The target is RNA polymerase sigma-70 factor from Parabacteroides.

Target sequence: MGEQLTDTRLFSTLFEQYKEPFILFANSYIRDWTVAEDIYVEAMMQYWEKRHELPSDTNIPAYILTSIKNRSLNHLRHLNVRTEAEEHLFNHNARELNFRISSLESCDPSELFTIEMREIIRKTLDELPEQTRAIFYKSRFENKTNREIAEELDINVKTVEYHIAKSLKLFRSRLKDYLPLLVFLFKDSM

Starting minibinder sequence: SRSDRFFRKLLRALLRRAREEGRPDPPTRGELRAIASEIAERNGIDPEEFFDEAEEYFEESPEERQ

Structure prediction before any mutation:
Amino acid sequence: MGEQLTDTRLFSTLFEQYKEPFILFANSYIRDWTVAEDIYVEAMMQYWEKRHELPSDTNIPAYILTSIKNRSLNHLRHLNVRTEAEEHLFNHNARELNFRISSLESCDPSELFTIEMREIIRKTLDELPEQTRAIFYKSRFENKTNREIAEELDINVKTVEYHIAKSLKLFRSRLKDYLPLLVFLFKDSM
Amino acid sequence: SRSDRFFRKLLRALLRRAREEGRPDPPTRGELRAIASEIAERNGIDPEEFFDEAEEYFEESPEERQ
């Protein structure tokens, strides 16, 4: 029988909290879900190994996402070496891969948790109709299920789903590759 | 299933860390089971089925954490 440790509970909570958005982030560059999952797991294990060495003011999600970026770049650069060796047969693939590498290199994961990013999110929220914004906020910030929101507002669940989809469409236009991280940005911005 | 496959990746990573010498603060057997069980429960997975499959991995380790 194993003991439940405070560190293990905290790790498990963080692992589940960031699983979907961080794997989606990695996959947006890697374009291979299996590899993106591996990168996420390895980044989380790196966090586990270093958890006691991190300064007390460390932004843990930013630390993990930086590890994901670095591991993703390593993978893409490895692919690029192989692709360039075959490049005379598949020039389009080599150019597309270099474009993804360049895009990821310019991404600063710590920017996701800056005041500037929070302002983009705030402005985008302000553009939503009031009911749409309220439903989205309850869903993403207050961790309520669609059923709970529907009951609270006396509307049907399909209406809640519609408003959430409408919100995500607008956020996708403003955040592009960062959209899966939206829920974490809200939690950090408060 | 996709959830089962991903859970196996996690379990494999935990086991690898538990077995490798020289890693800082490797997970103990108790920590491994606690993490895996918590995540399995959140995903509706029965972790005992996967721990049975991991028995070979534990048997191959030169050290077993108590």
């Amino acid at each position: 029988m194993g003991e439940q440790l405070t560190d293990t509970r905290l790790f498990s909570t963080l692992f589940e909290q960031y699983k979907e958005p961080f794997i989606l982030f990695a996959n947006s560059y890697i374009r291979d879900w299996t590899v993106a999952e591996d990168i996420y797991v390895e980044a989380m294990m790196q966090y586990w190994e270093k958890r006691h060495e991190l300064p007390s003011d460390t932004n843990i999600p930013a630390y993990i996402l930086t590890s994901i970026k670095n591991r993703s770049l390593n993978h893409l650069r490895h692919l690029n070496v192989r692709t360039e060796a075959e490049e005379h047969l598949f020039n389009h693939n080599a150019r597309e891969l270099n474009f993804r590498i360049s895009s990821l290199e310019s991404c600063d994961p710590s920017e996701l948790f800056t005041i500037e990013m929070r302002e983009i999110i705030r402005k985008t929220l302000d553009e939503l109709p009031e009911q749409t914004r309220a439903i989205f906020y309850k869903s993403r910030f207050e961790n309520k299920t669609n059923r709970e929101i529907a009951e609270e507002l006396d509307i049907n669940v399909k209406t809640v789903e519609y408003h959430i989809a409408k919100s995500l469409k607008l956020f996708r236009s403003r955040l592009k590759d960062y959209l899966p991280l939206l829920v974490f940005l809200f939690k950090d911005s408060m | 299933s996709r959830s089962d496959r991903f859970f196996r990746k996690l379990l494999r990573a935990l086991l690898r860390r538990a077995r490798e010498e020289g890693r800082p603060d490797p997970p103990t057997r108790g920590e491994l089971r606690a993490i895996a069980s918590e995540i399995a429960e959140r995903n509706g997975i029965d972790p005992e089925e996967f721990f049975d499959e991991a028995e070979e991995y534990f048997e191959e380790s030169p050290e077993e954490r108590q």

Every structure and binding outcome here comes from computation, not experiment.

The first step edits the binder with Glu31Arg, Glu38Phe and Asn43Gln, and the predicted binding outlook is strongly negative. In the starting binder's second helix, Glu31 rests against the target's Thr8 and Trp48, Glu38 meets its Ser12, and Asn43 hydrogen-bonds to its Glu16 and Lys19. The variant has no reliable bound arrangement, so its contacts are unknown and no single edit can be blamed.

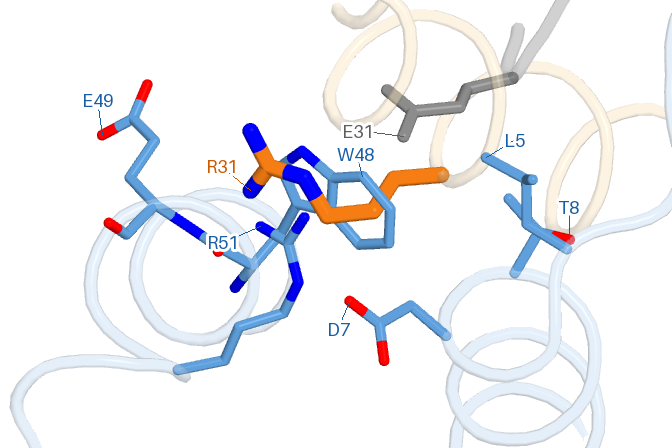
Glu31Arg is overlaid on the earlier pose near target Thr8, Trp48 and Arg51, with the old side chain gray, the new one orange and target residues blue. The close-ups each come from a single predicted structure, whose polar contacts are dashed; the text goes by what most predictions agree on, which may be fewer bonds.

Arg2Asp, Gly30Arg and Ile35His, also made on the starting design, are predicted to weaken affinity sharply. Of the original residues, only Ile35 makes steady contact, nestling against target Thr8, Phe11 and Trp48. A polar histidine may suit that largely nonpolar patch poorly, though the variant's placement is uncertain and the other edits could contribute.

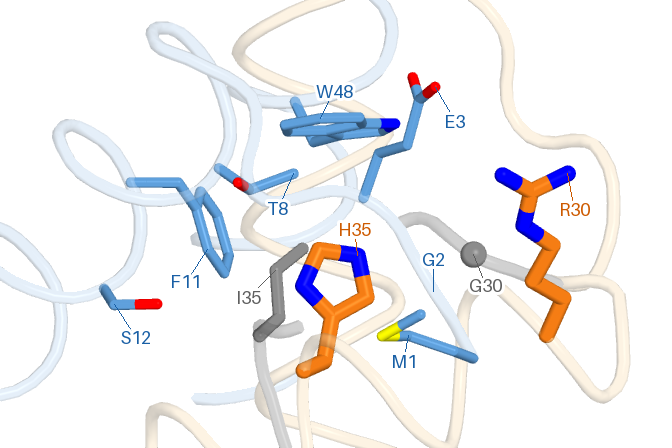
Ile35His and Gly30Arg are overlaid on the earlier pose, with target Thr8, Phe11 and Trp48.

What Leu14Tyr, Pro26Tyr and Glu31Asp do together is greatly reduce predicted binding. Beforehand, binder Leu14 lies against target Met45, Pro26 in the binder's loop grazes target Trp48, and binder Glu31 meets target Thr8 and Trp48. Two bulky rings and a shorter acid could upset this fit, but no dependable complex emerges to show how.

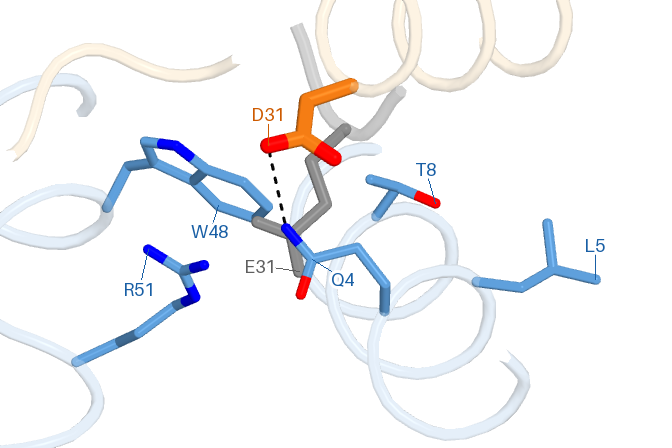
Glu31Asp is shown with target Thr8, Trp48 and Arg51.

Modelling Phe6Gln, Lys9His and Arg42Gln suggests far poorer binding. Phe6, on the binder's first helix, reaches across target Phe15, Lys19, Ile23, Glu37, Tyr40 and Val41. Binder Lys9 forms salt bridges with target Glu37 and Asp38, while binder Arg42 hydrogen-bonds to target Thr13. Losing an aromatic anchor and two positive charges together plausibly explains why the variant cannot be placed reliably.

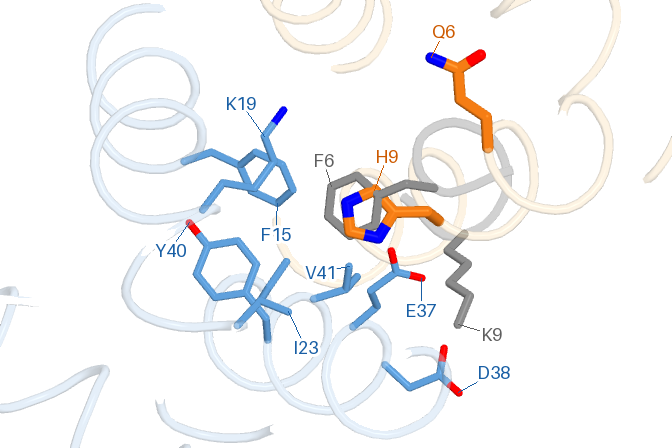
Phe6Gln and Lys9His are overlaid on the earlier pose near target Phe15, Glu37 and Asp38.

In silico, affinity with Arg5Phe, Lys9Met and Arg16Ala falls far below the best design so far. The original residues all face acids on the target: Arg5 pairs with its Glu37, Lys9 with its Glu37 and Asp38, and Arg16 with its Glu42. Neutral replacements cannot form these salt bridges, and no clear binding mode remains, suggesting that charge pairing matters along this helix.

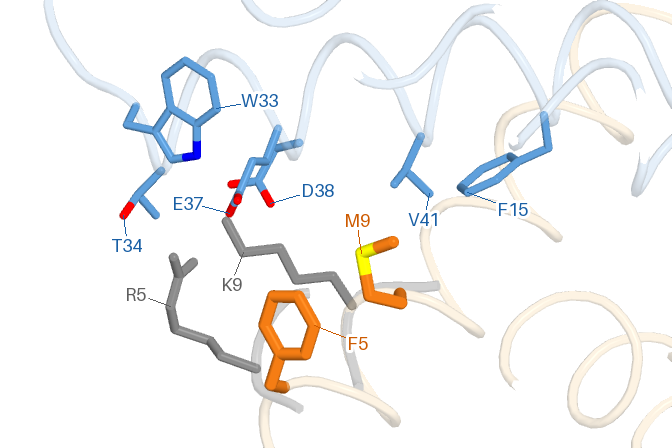
Lys9Met and Arg5Phe are overlaid on the earlier pose near target Glu37 and Asp38.

For Arg16Pro alone, the computed binding outlook is strongly negative. The salt bridge to target Glu42 is no longer possible, and the binder's position becomes uncertain. Proline also lacks the backbone hydrogen that helices use for hydrogen bonding, so the cause could be lost charge, a distorted helix or both.

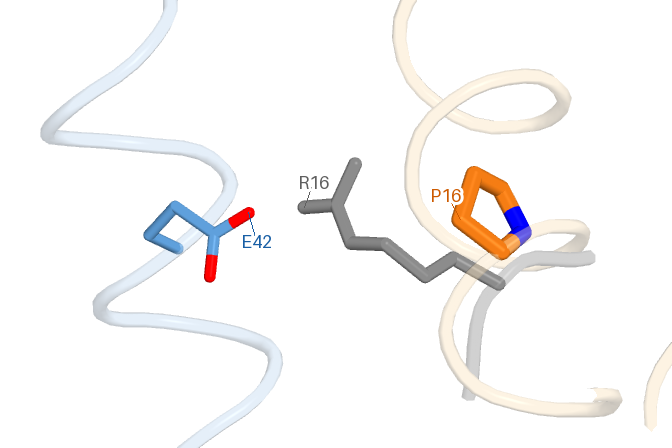
Arg16Pro is shown with target Glu42.

Arg17Tyr is expected to weaken affinity severely. Binder Arg17 bridges target Glu42 and Glu49 while leaning on target Met45. Tyrosine replaces that flexible, charged chain with a rigid ring that may fit poorly, although there is no trustworthy bound structure to confirm this.

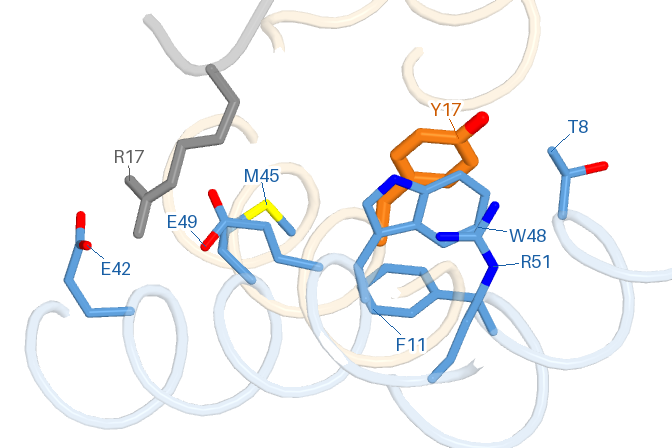
Arg17Tyr is overlaid on the earlier pose near target Glu42, Met45 and Glu49.

The effect of Arg16Leu, Pro27Lys and Asn43Ala is to cut predicted binding heavily. The edits remove the groups that pair with target Glu42 and hydrogen-bond to target Glu16 and Lys19, and put a charge where binder Pro27 touches target Trp48. Any of these could matter, and the new contacts cannot be resolved.

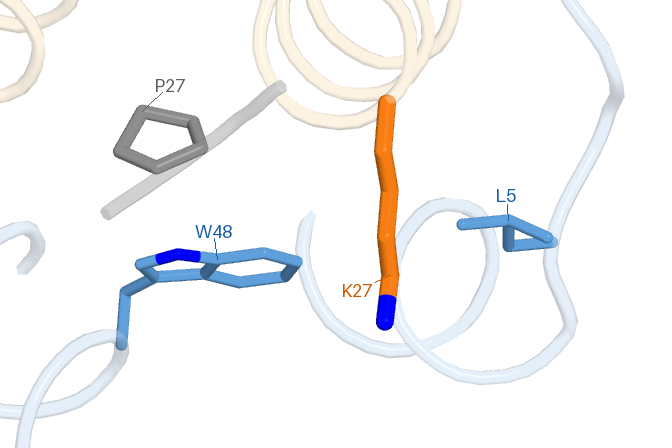
Pro27Lys is overlaid on the earlier pose near target Leu5 and Trp48.

Modelling Glu31Gln suggests better binding, and this variant replaces the starting sequence as the best design so far. Glutamine sits against target Thr8 and Trp48 just as glutamate does, so the contacts do not explain the gain. One possibility is that a neutral amide is easier to shield from water than an acid of similar shape.

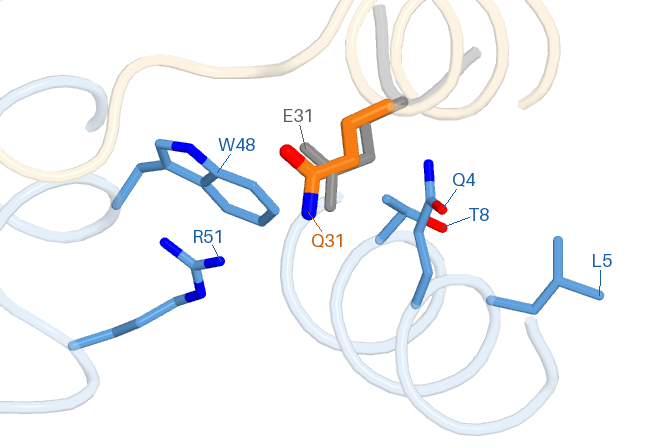
Glu31Gln is shown with target Thr8, Trp48 and Arg51.

With Gln31 carried forward, the Arg17Trp variant's computed affinity declines steeply. Binder Arg17 pairs with target Glu42 and Glu49 and touches target Met45, though it also lies near the like-charged target Arg71. Tryptophan, like tyrosine, leaves the complex poorly defined, hinting that large rings do not suit this position.

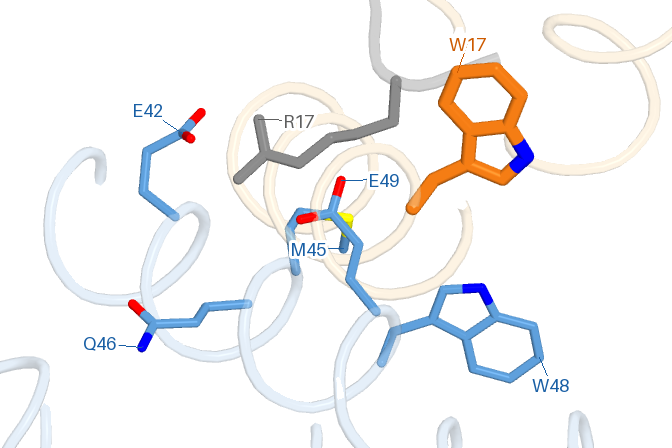
Arg17Trp is overlaid on the earlier pose near target Met45, Trp48 and Glu49.

For Arg17Leu, Glu20Arg and Pro27Leu, the predicted binding outlook is positive, and all three join Gln31 in the best design so far. Binder Leu17 gives up the salt bridges, avoids the like charge of target Arg71, and fits against target Met45, Trp48 and Glu49. In the binder's loop, Leu27 rests on target Trp48, which proline only brushes in the preceding design, while position 20 makes no steady contact either way. Elsewhere, binder Phe6 loses touch with target Tyr40. Better nonpolar packing around target Trp48 is a plausible explanation, but no edit can be credited alone.

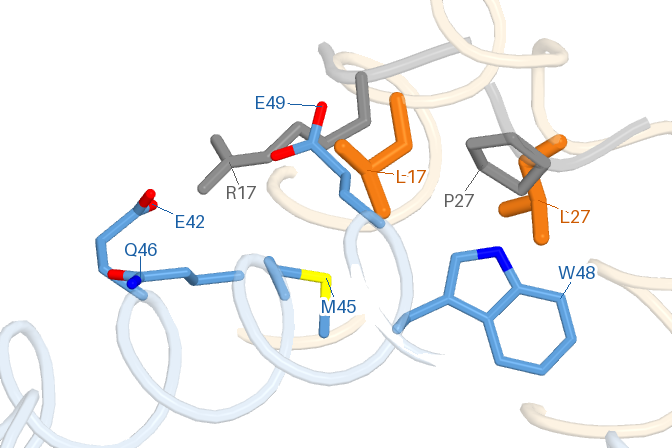
Arg17Leu and Pro27Leu are shown with target Met45, Trp48 and Glu49.

Arg2Phe is predicted to weaken affinity. Although it has no steady contact at the start, binder Arg2 now lies along target Trp33 and forms a salt bridge with target Glu37. Phenylalanine keeps only the tryptophan contact, which points to the charge pair as the useful part.

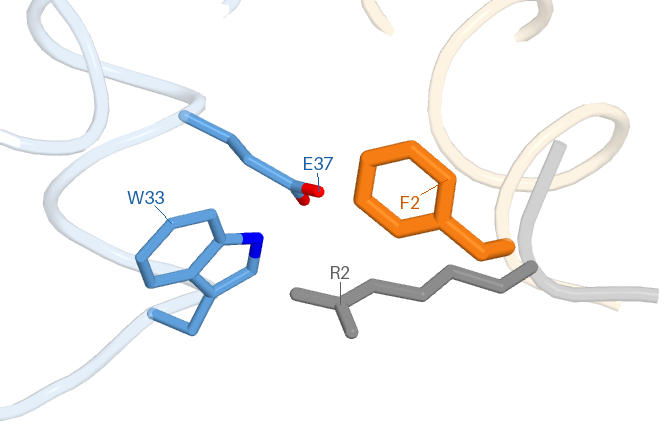
Arg2Phe is shown with target Trp33 and Glu37.

What Gln31Glu does is reduce modelled binding. The restored glutamate still meets target Thr8 and Trp48 and even adds target Gln4, so lost contact is not the explanation. Glutamine is now preferred in two different backgrounds, supporting the idea that negative charge carries a cost here.

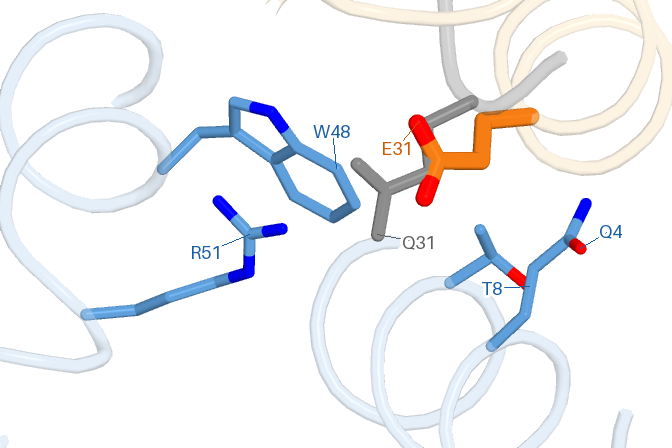
Gln31Glu is shown with target Gln4, Thr8 and Trp48.

Modelling Arg42Glu suggests much poorer binding. Binder Arg42 hydrogen-bonds to target Thr13 and lies against target Glu16. Reversing its charge would put two acids side by side, and their repulsion may be why no convincing complex appears.

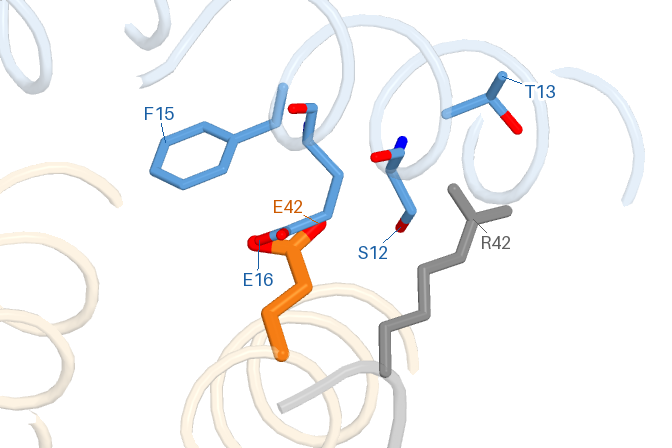
Arg42Glu is overlaid on the earlier pose near target Thr13 and Glu16.

In silico, the Ala13Thr variant's affinity drops far below the best design so far. Alanine touches target Met45, whereas threonine meets target Asp38 and Val41 as the binder shifts. Binder Phe6 loses target Phe15 and Val41, binder Leu10 gains target Lys19 and Ile23, and binder Lys9 trades its hydrogen bond with the backbone of target Thr34 for another to that residue. The site seems too tight for a branched side chain, showing how a small addition can disturb contacts well beyond itself.

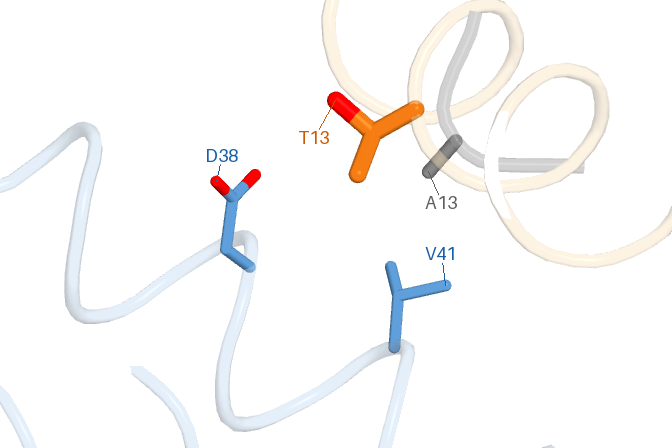
Ala13Thr is shown with target Asp38 and Val41, with the old binder overlaid on the new pose.

For Leu14Val, the expected binding outlook is strongly negative. Leucine reaches target Met45, while the valine variant has no well-defined placement. Valine is shorter and branches next to the backbone, which helices tolerate less well, so both reach and helix stability may suffer.

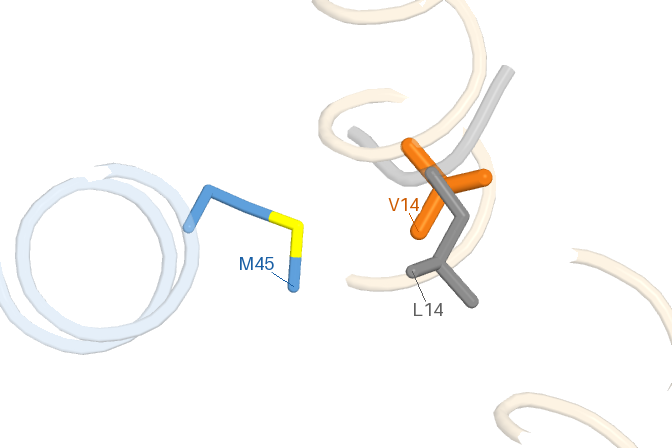
Leu14Val is shown with target Met45.

Glu38Leu leaves predicted affinity about as it is, and is not carried forward. Leucine keeps the contact with target Ser12 and adds target Arg9, while binder Arg42 loses its hydrogen bond to target Thr13. These changes may cancel, or each may matter little.

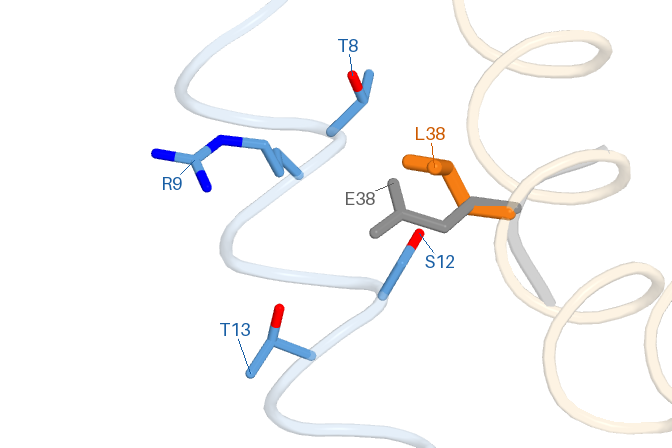
Glu38Leu is shown with target Arg9, Ser12 and Thr13.

What Glu38Thr does is leave computed binding essentially unchanged, so the binder keeps Glu38. Threonine touches target Ser12 just as glutamate does. With acidic, nonpolar and small polar residues faring alike, this position appears tolerant.

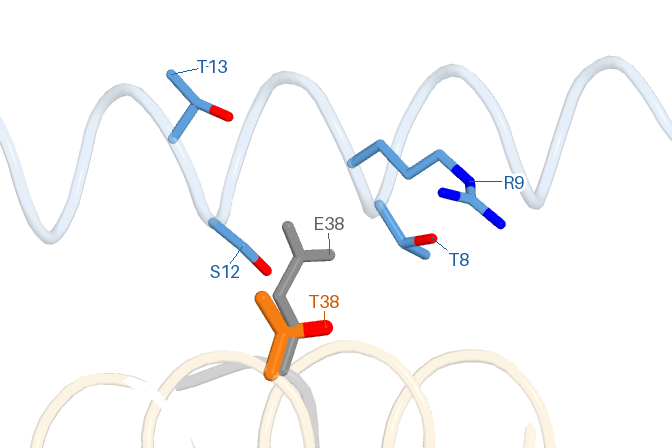
Glu38Thr is shown with target Arg9, Ser12 and Thr13.

The best design overall carries Arg17Leu, Glu20Arg, Pro27Leu and Glu31Gln. It is predicted to bind far better than the start, with a confidently modelled interface.

Final sequence: SRSDRFFRKLLRALLRLARREGRPDPLTRGQLRAIASEIAERNGIDPEEFFDEAEEYFEESPEERQ

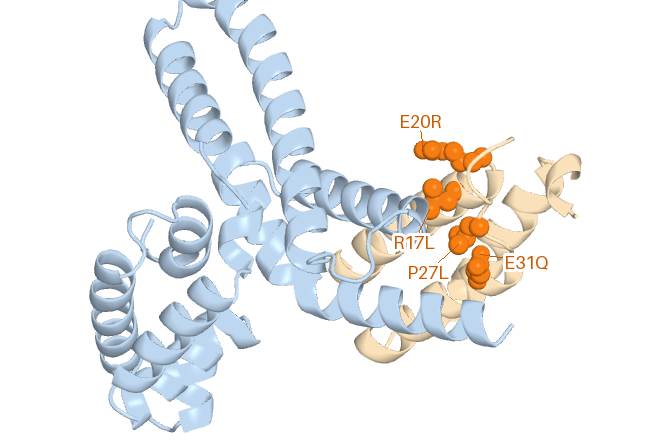
The final complex shows the target in pale blue and the binder in pale orange, with side chains that differ from the start as orange spheres.

For this target, the predictions favor closely fitted nonpolar contacts bordered by complementary charges. Binder Phe6, Leu10 and Ile39 cover target Phe15, while binder Ala13, Leu14 and Leu17 surround target Met45. Binder Leu17, Leu27, Gln31 and Ile35 gather around target Trp48. Single edits support a small alanine at 13, leucine at 14 and a neutral glutamine at 31, whereas support for the ring at 6 and the aliphatic chains at 17, 27 and 35 comes from combined edits.

Around that core, the predictions favor positive binder residues facing the target's acids: Arg2 and Lys9 at its Glu37 and Asp38 patch, Arg16 at its Glu42, and Arg42 by its Glu16, where binder Asn43 adds a hydrogen bond. Binder position 38 has room for variation. The changes they disfavor are large rings at 17, threonine at 13, valine at 14, proline at 16, an acid at 31 or 42, and trading the charge at 2 for a ring.